# Reshaping a minibinder against a Bacteroides IPT/TIG domain

The target is the IPT/TIG domain of BACOVA_02650 from Bacteroides ovatus: PYITRISATYPIKPGDQMTVIGGNFYEVQAVYLSTEQPAKDGTRPVDVQEITNYEVNNKYSQITLTAPA

The starting binder has 93 residues: QSISIFIEANGINLAIHFDDNGKLIIPNVGFPKISPDKPTPFEVFIFKEDKDKDIVTVTIIEYELDKNGKLKELKTETKTMKYDDVKEFLKLQ

Co-folded model of the target and the binder:
């Protein structure tokens, strides 16, 4: 999978939609949000919030998610 | 105020970080292999609503992935449009 565009409203509020555009979003297993930045190797921090209501479009080129409270 | 998004897909972990100003800082793992002859474009659209004026300010940041897979910021543009025009703007992009 790869990312070519991100659309977001800033500042991010609960209920705002964020869109990740790219390609090859096959078998998306999990999406998480955090206020901590990733480690340099991309390792996910412990303090994350899992997003379970994300959607992947039928072309596997877009993930839409809604910012939680 | 900063936010990170982590996506697990097909055995790949992607990490994206927005700083306190909403700018992309560290796109990670999962970008396509960079062609040495052709930079790979990447765009970030950041929308700020002005609720009192029915205006949306769109900041468009153009990046390219360099040959080492690192993002290089090329250009930042700011446009203002009516809230109702945002959907049509996104379709043209």

Two binder strands pair with the target through backbone hydrogen bonds: strand 1 along target Gln29 to Ser34, and strand 3 along target Thr4 to Tyr10. Binder strand 2 adds side-chain packing, and hydrophobic target residues such as Ile3, Ile6, Met18 and Val20 line the site. All structures and outcomes here are computed rather than measured, with each replacement judged by how its predicted interface scores. Each trial alters the baseline, the best binder so far.

## 1. P41K/E62D

What happens with P41K/E62D, in strands 3 and 4? The variant underperforms in silico and is dropped. Binder Pro41 only grazes target Thr4, and binder Glu62 has no steady partner. The new complex cannot be placed reliably, so contacts offer no explanation.

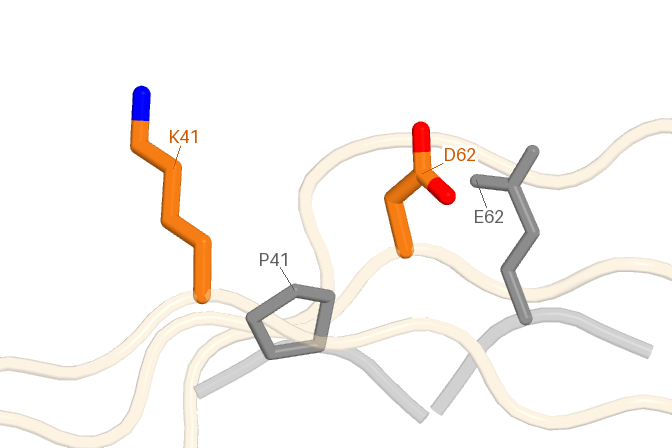
P41K/E62D, with the old binder overlaid on the new pose, old side chains gray and new ones orange; target residues, blue elsewhere, are too distant to appear. In every panel, a dashed line is a polar contact in that particular model; the discussion ignores those that don't recur across predictions.

## 2. A9S/K33P

How does A9S/K33P, in strand 1 and a loop, fare? Predicted binding is far stronger, and this becomes the baseline. Binder Ser9 keeps alanine's contact with target Val28, reaches target Pro1 and hydrogen-bonds to the backbone of target Tyr26. Binder Pro33 rests against target Tyr2, where lysine had no lasting contact. A small hydroxyl and a stiffer loop may both help, but their shares cannot be separated.

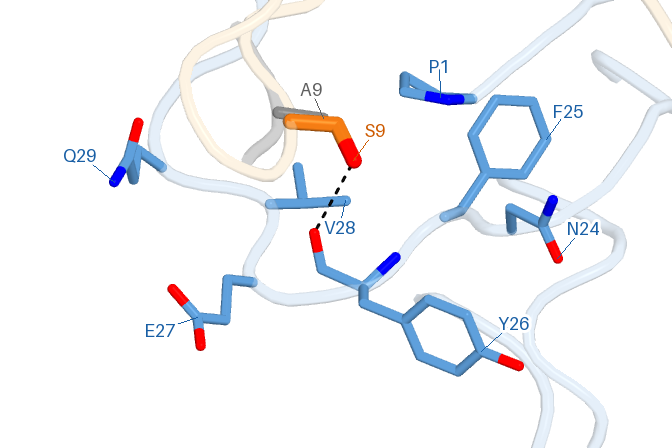
A9S among target Pro1, Tyr26 and Val28.

## 3. I25T/I26W/P32W

What about the loop replacements I25T/I26W/P32W? The result is inferior by the score, so the baseline stands. Binder Thr25 brushes target Gln37, position 26 shifts from target Gln37 to Pro38, and position 32 from target Tyr2 to Ile3. Binder His17 and Val29 lose their packing on the tryptophans' new partners, suggesting that the large rings displace their neighbours.

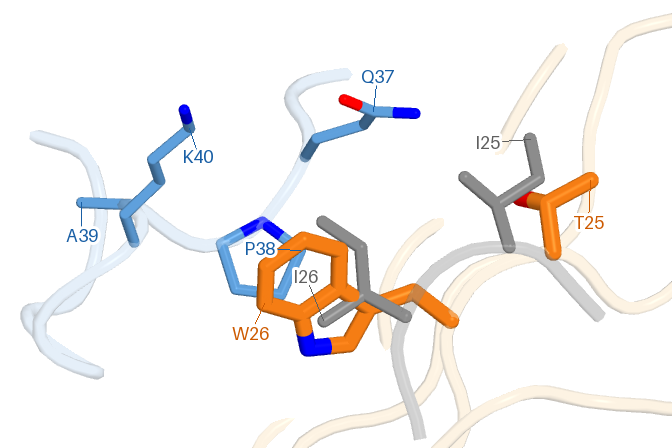
I25T/I26W near target Gln37 and Pro38.

## 4. E43I

Does E43I, in strand 3, help or hurt? It underperforms badly in silico and is discarded. Binder Glu43 pairs its backbone with target Thr4 and Ile6 and forms a salt bridge with target Arg5. Isoleucine retains none of this. Since even the backbone bonds go, the charge pair may help hold the strand in place.

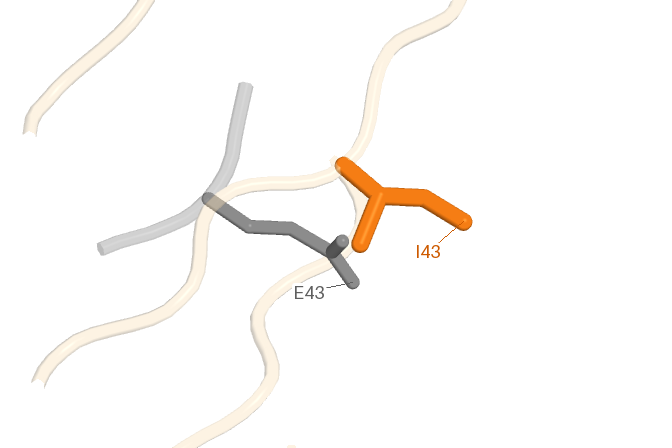
E43I, with the old binder overlaid on the new pose and no target residue near enough to draw.

## 5. H17Q/F45W/E49Y

What follows from H17Q/F45W/E49Y, in strands 2 and 3? Predicted binding is far weaker, and nothing is kept. In the baseline, binder His17 meets target Gln37 and Pro38, binder Phe45 covers target Arg5 and Ser7, and binder Glu49 touches target Thr9. The variant has no trustworthy pose, leaving the cause open.

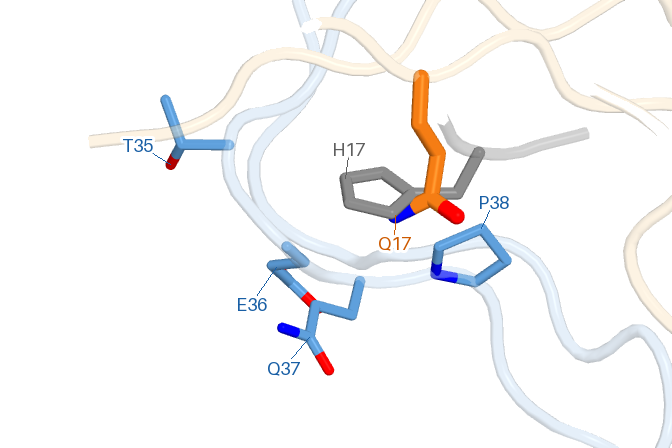
H17Q beside target Gln37 and Pro38.

## 6. F42L/I46F/D52K

How about F42L/I46F/D52K, in and just beyond strand 3? It outperforms the baseline in silico and takes its place. Binder Leu42 keeps target Ile3 and Thr4 but gives up target Ile6. Binder Phe46 meets target Tyr10, as isoleucine did, while position 52 stays uninvolved. An aromatic partner may suit that tyrosine, though the trial does not isolate it.

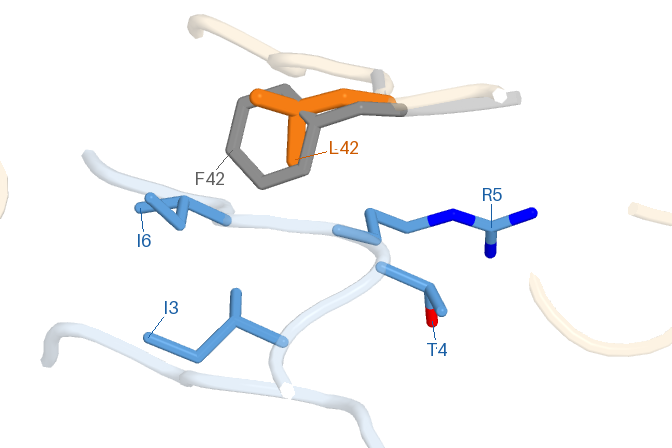
F42L against target Ile3 to Ile6.

## 7. S4W/F31S

Where does S4W/F31S, in strand 1 and a loop, land? It is inferior by the score and is set aside. Binder Trp4 lies across target Glu36 to Pro38 but lacks serine's hydrogen bond to the Glu36 backbone. Binder Ser31 gains a backbone bond to target Pro1, while binder Ser2 loses its bond to target Thr35. Perhaps the lost bonds outweigh the gains.

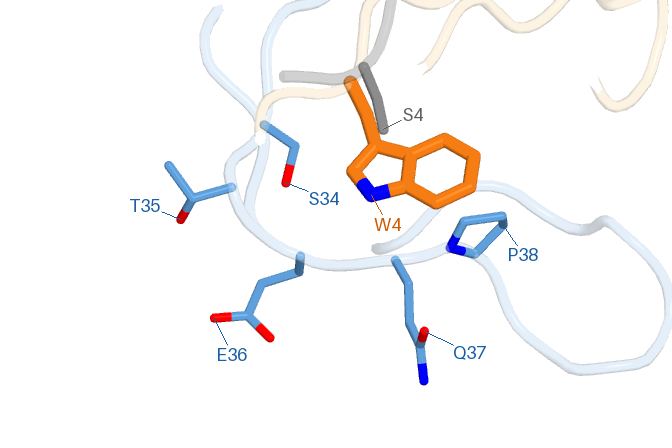
S4W alongside target Ser34 to Pro38.

## 8. P41K/F45I/F46I

What does strand 3 make of P41K/F45I/F46I? Predicted binding is weaker, and the baseline stays. Binder position 41 still skims target Thr4, position 45 keeps target Arg5 and Ser7, and position 46 keeps target Tyr10. These unchanged partners do not explain the decline.

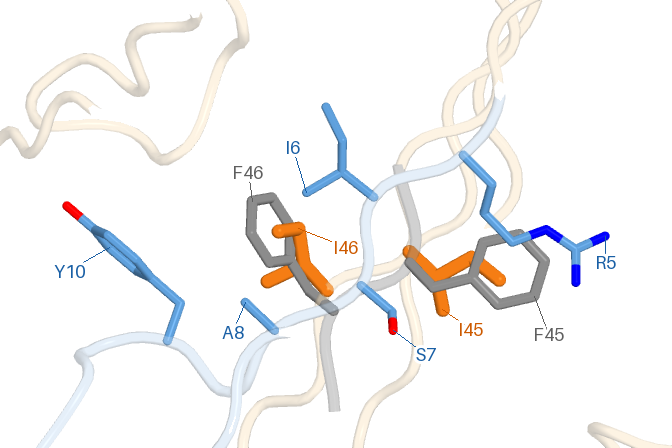
F45I/F46I with target Arg5, Ser7 and Tyr10.

## 9. F31M/P41K/L92K

And F31M/P41K/L92K, spread over a loop, strand 3 and the helix? It underperforms in silico and is dropped. Binder Met31 settles on target Ile3, where phenylalanine only grazed target Pro1 and Tyr2. Neither lysine gains a partner. P41K recurs in losing variants, hinting that proline helps shape the binder, but it has not been tested alone.

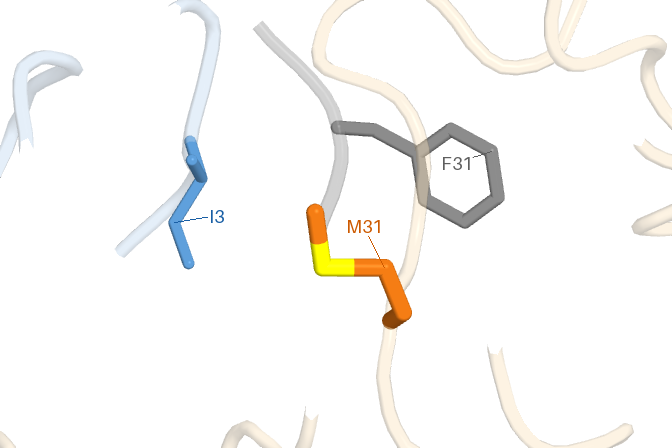
F31M near target Ile3, with the old binder overlaid on the new pose.

## 10. A15W

What does A15W do in strand 2? It is slightly superior by the score and is carried forward. Binder Ala15 touches target Pro38, and tryptophan extends that contact to target Gly42. A broad ring plausibly suits this loop, since proline offers a nonpolar face and glycine leaves the backbone accessible.

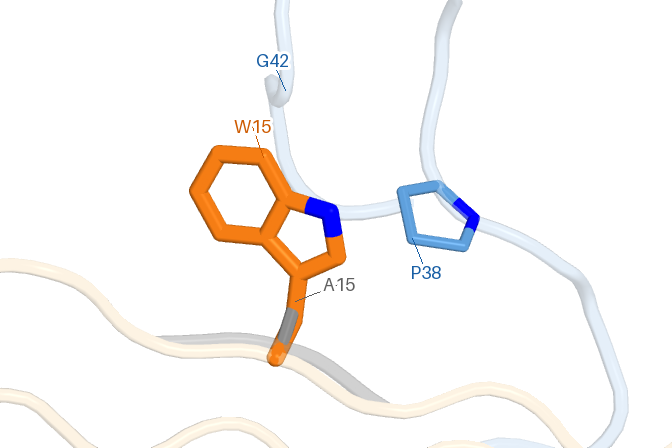
A15W beside target Pro38 and Gly42.

## 11. E8M/L42W/F45Y

How do the pairing strands respond to E8M/L42W/F45Y? Predicted binding is much weaker, so the baseline holds. Binder Glu8 had paired with target Gln29 and Ala30, binder Leu42 had met target Ile3 and Thr4, and binder Phe45 had covered target Arg5 and Ser7. No dependable complex emerges, so crowding by the larger rings is only a guess.

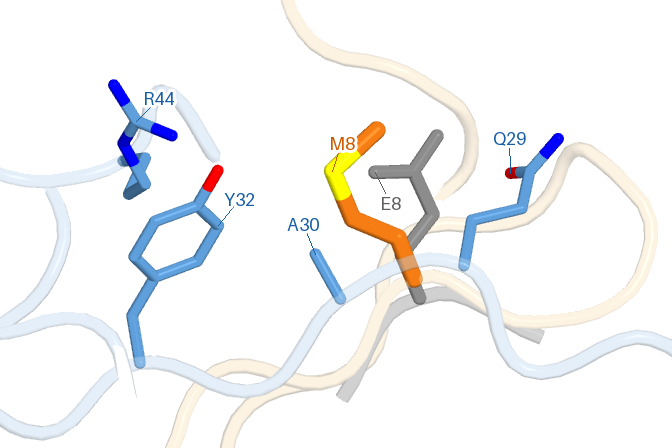
E8M with target Gln29, Ala30, Tyr32 and Arg44.

## 12. S4H/E8M/P32M

What comes of S4H/E8M/P32M, in strand 1 and a loop? By the score it is far inferior, and it is discarded. It alters binder Ser4, bonded to target Ser34 and Glu36; binder Glu8, beside target Gln29; and binder Pro32, against target Tyr2. The new pose is too uncertain to show which matters.

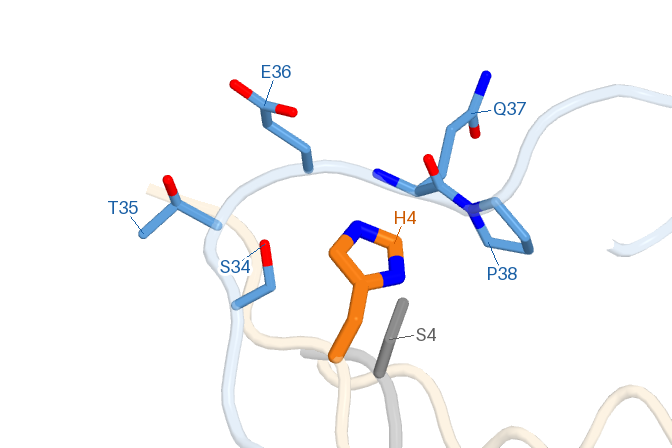
S4H near target Ser34 to Pro38.

## 13. D19W/P33M

Is the loop pair D19W/P33M a gain or a loss? It underperforms heavily in silico and is not kept. Binder position 19 trades a faint contact with target Tyr10 for one with target Gln37, and binder Met33 loses proline's contact with target Tyr2. That loss may contribute, though contacts also shift at the binder's N-terminus.

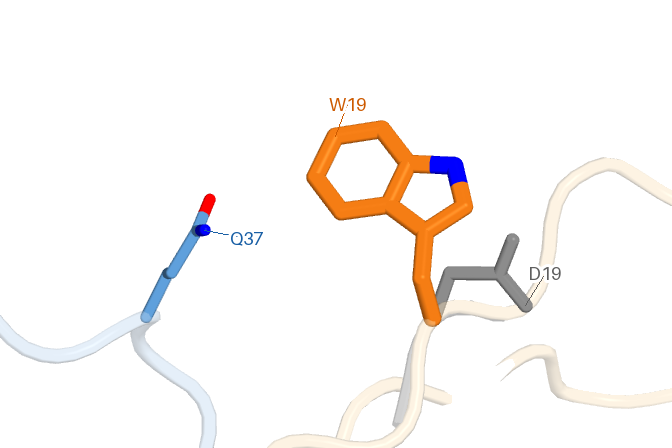
D19W near target Gln37.

## 14. S2N/P33I/L42F

What of S2N/P33I/L42F, in two loops and strand 3? Predicted binding is slightly weaker, leaving the baseline in place. Binder Asn2 loses serine's bond to target Thr35, and binder Ile33 leaves target Tyr2, while binder Phe42 adds target Arg5 and Ile6. Losing binder Pro33 therefore does not always bring a large decline.

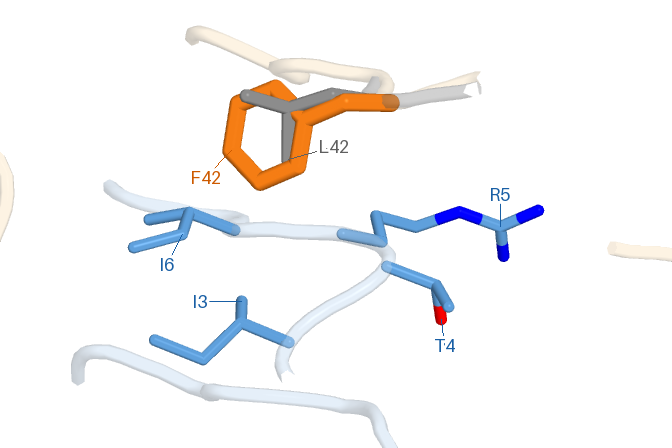
L42F against target Ile3 to Ile6.

## 15. F31K/F45I/T76R

How does F31K/F45I/T76R, in a loop and strands 3 and 5, compare? It narrowly outperforms the baseline in silico and replaces it. Binder Ile45 preserves phenylalanine's packing and its backbone bonds to target Ile6 and Ala8. Binder Lys31 remains peripheral, and binder Arg76 has no steady partner. A bond to target Tyr10 passes from binder Asp20 to Asp19, but nothing clearly explains the gain.

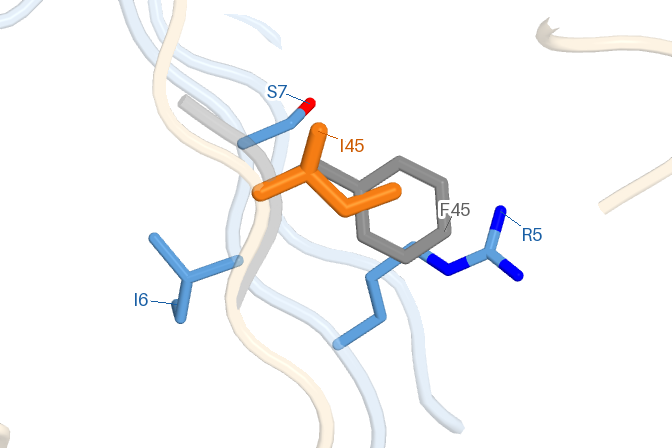
F45I beside target Arg5, Ile6 and Ser7.

## 16. E8S/I45Y/F46I

What results from E8S/I45Y/F46I, in strands 1 and 3? It is slightly inferior by the score and is dropped. Binder Ser8 and Tyr45 retain their backbone pairing, and the serine adds a hydrogen bond to target Gln29. Binder Ile46 only brushes target Tyr10, so looser packing there may be the cost.

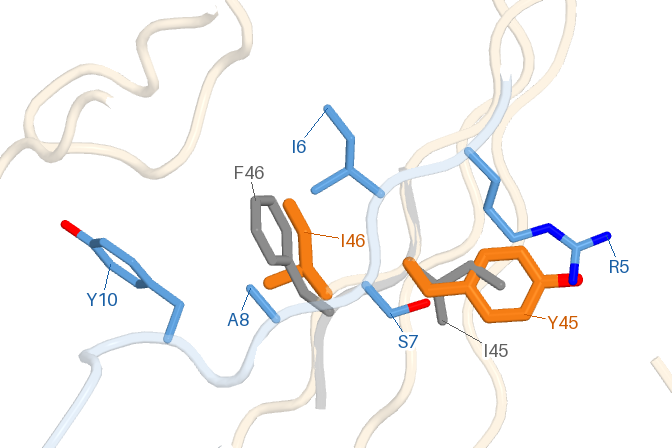
I45Y/F46I with target Arg5, Ser7, Ala8 and Tyr10.

## What the predictions favor

The best design comes from trial 15 and carries A9S/A15W/F31K/K33P/F42L/F45I/I46F/D52K/T76R. Its modelled interface is confident, and its predicted binding is far stronger than at the start.

Its sequence is: QSISIFIESNGINLWIHFDDNGKLIIPNVGKPPISPDKPTPLEVIFFKEDKKKDIVTVTIIEYELDKNGKLKELKRETKTMKYDDVKEFLKLQ

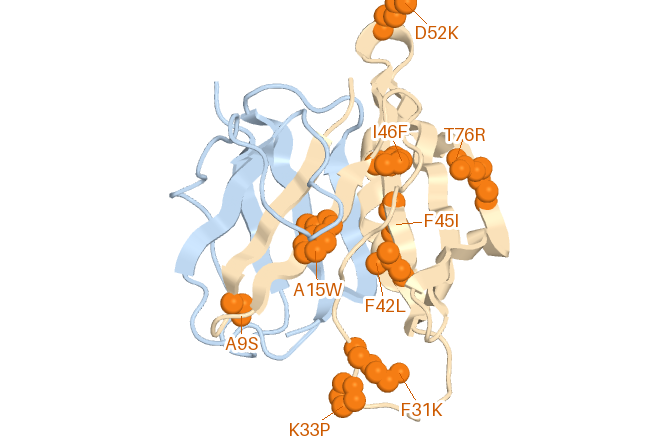
The final complex, with the target pale blue, the binder pale orange and side chains that differ from the start as orange spheres.

The predictions favor a binder that pairs with both target edges. On strand 1, that means hydrophobic binder Ile5, Phe6 and Ile7 against target Met18, Tyr32 and Val20, respectively, flanked by serines at positions 2, 4 and 9 that bond to target backbone. On strand 3, the clearest preference is binder Glu43 opposite target Arg5. Binder Leu42 and Phe46 arrive together in a gain, position 45 accommodates phenylalanine or isoleucine, and binder Phe47 extends the pairing to target Tyr10. Beyond these strands, binder Trp15 over target Pro38 helps slightly, and binder Pro32 and Pro33 appear to suit target Tyr2.

The predictions argue most directly against trading binder Glu43 for isoleucine. They also disfavor bulky rings at binder position 4, methionine at 8, lysine at 41 and removal of either proline at 32 or 33, although those warnings rest on combined replacements.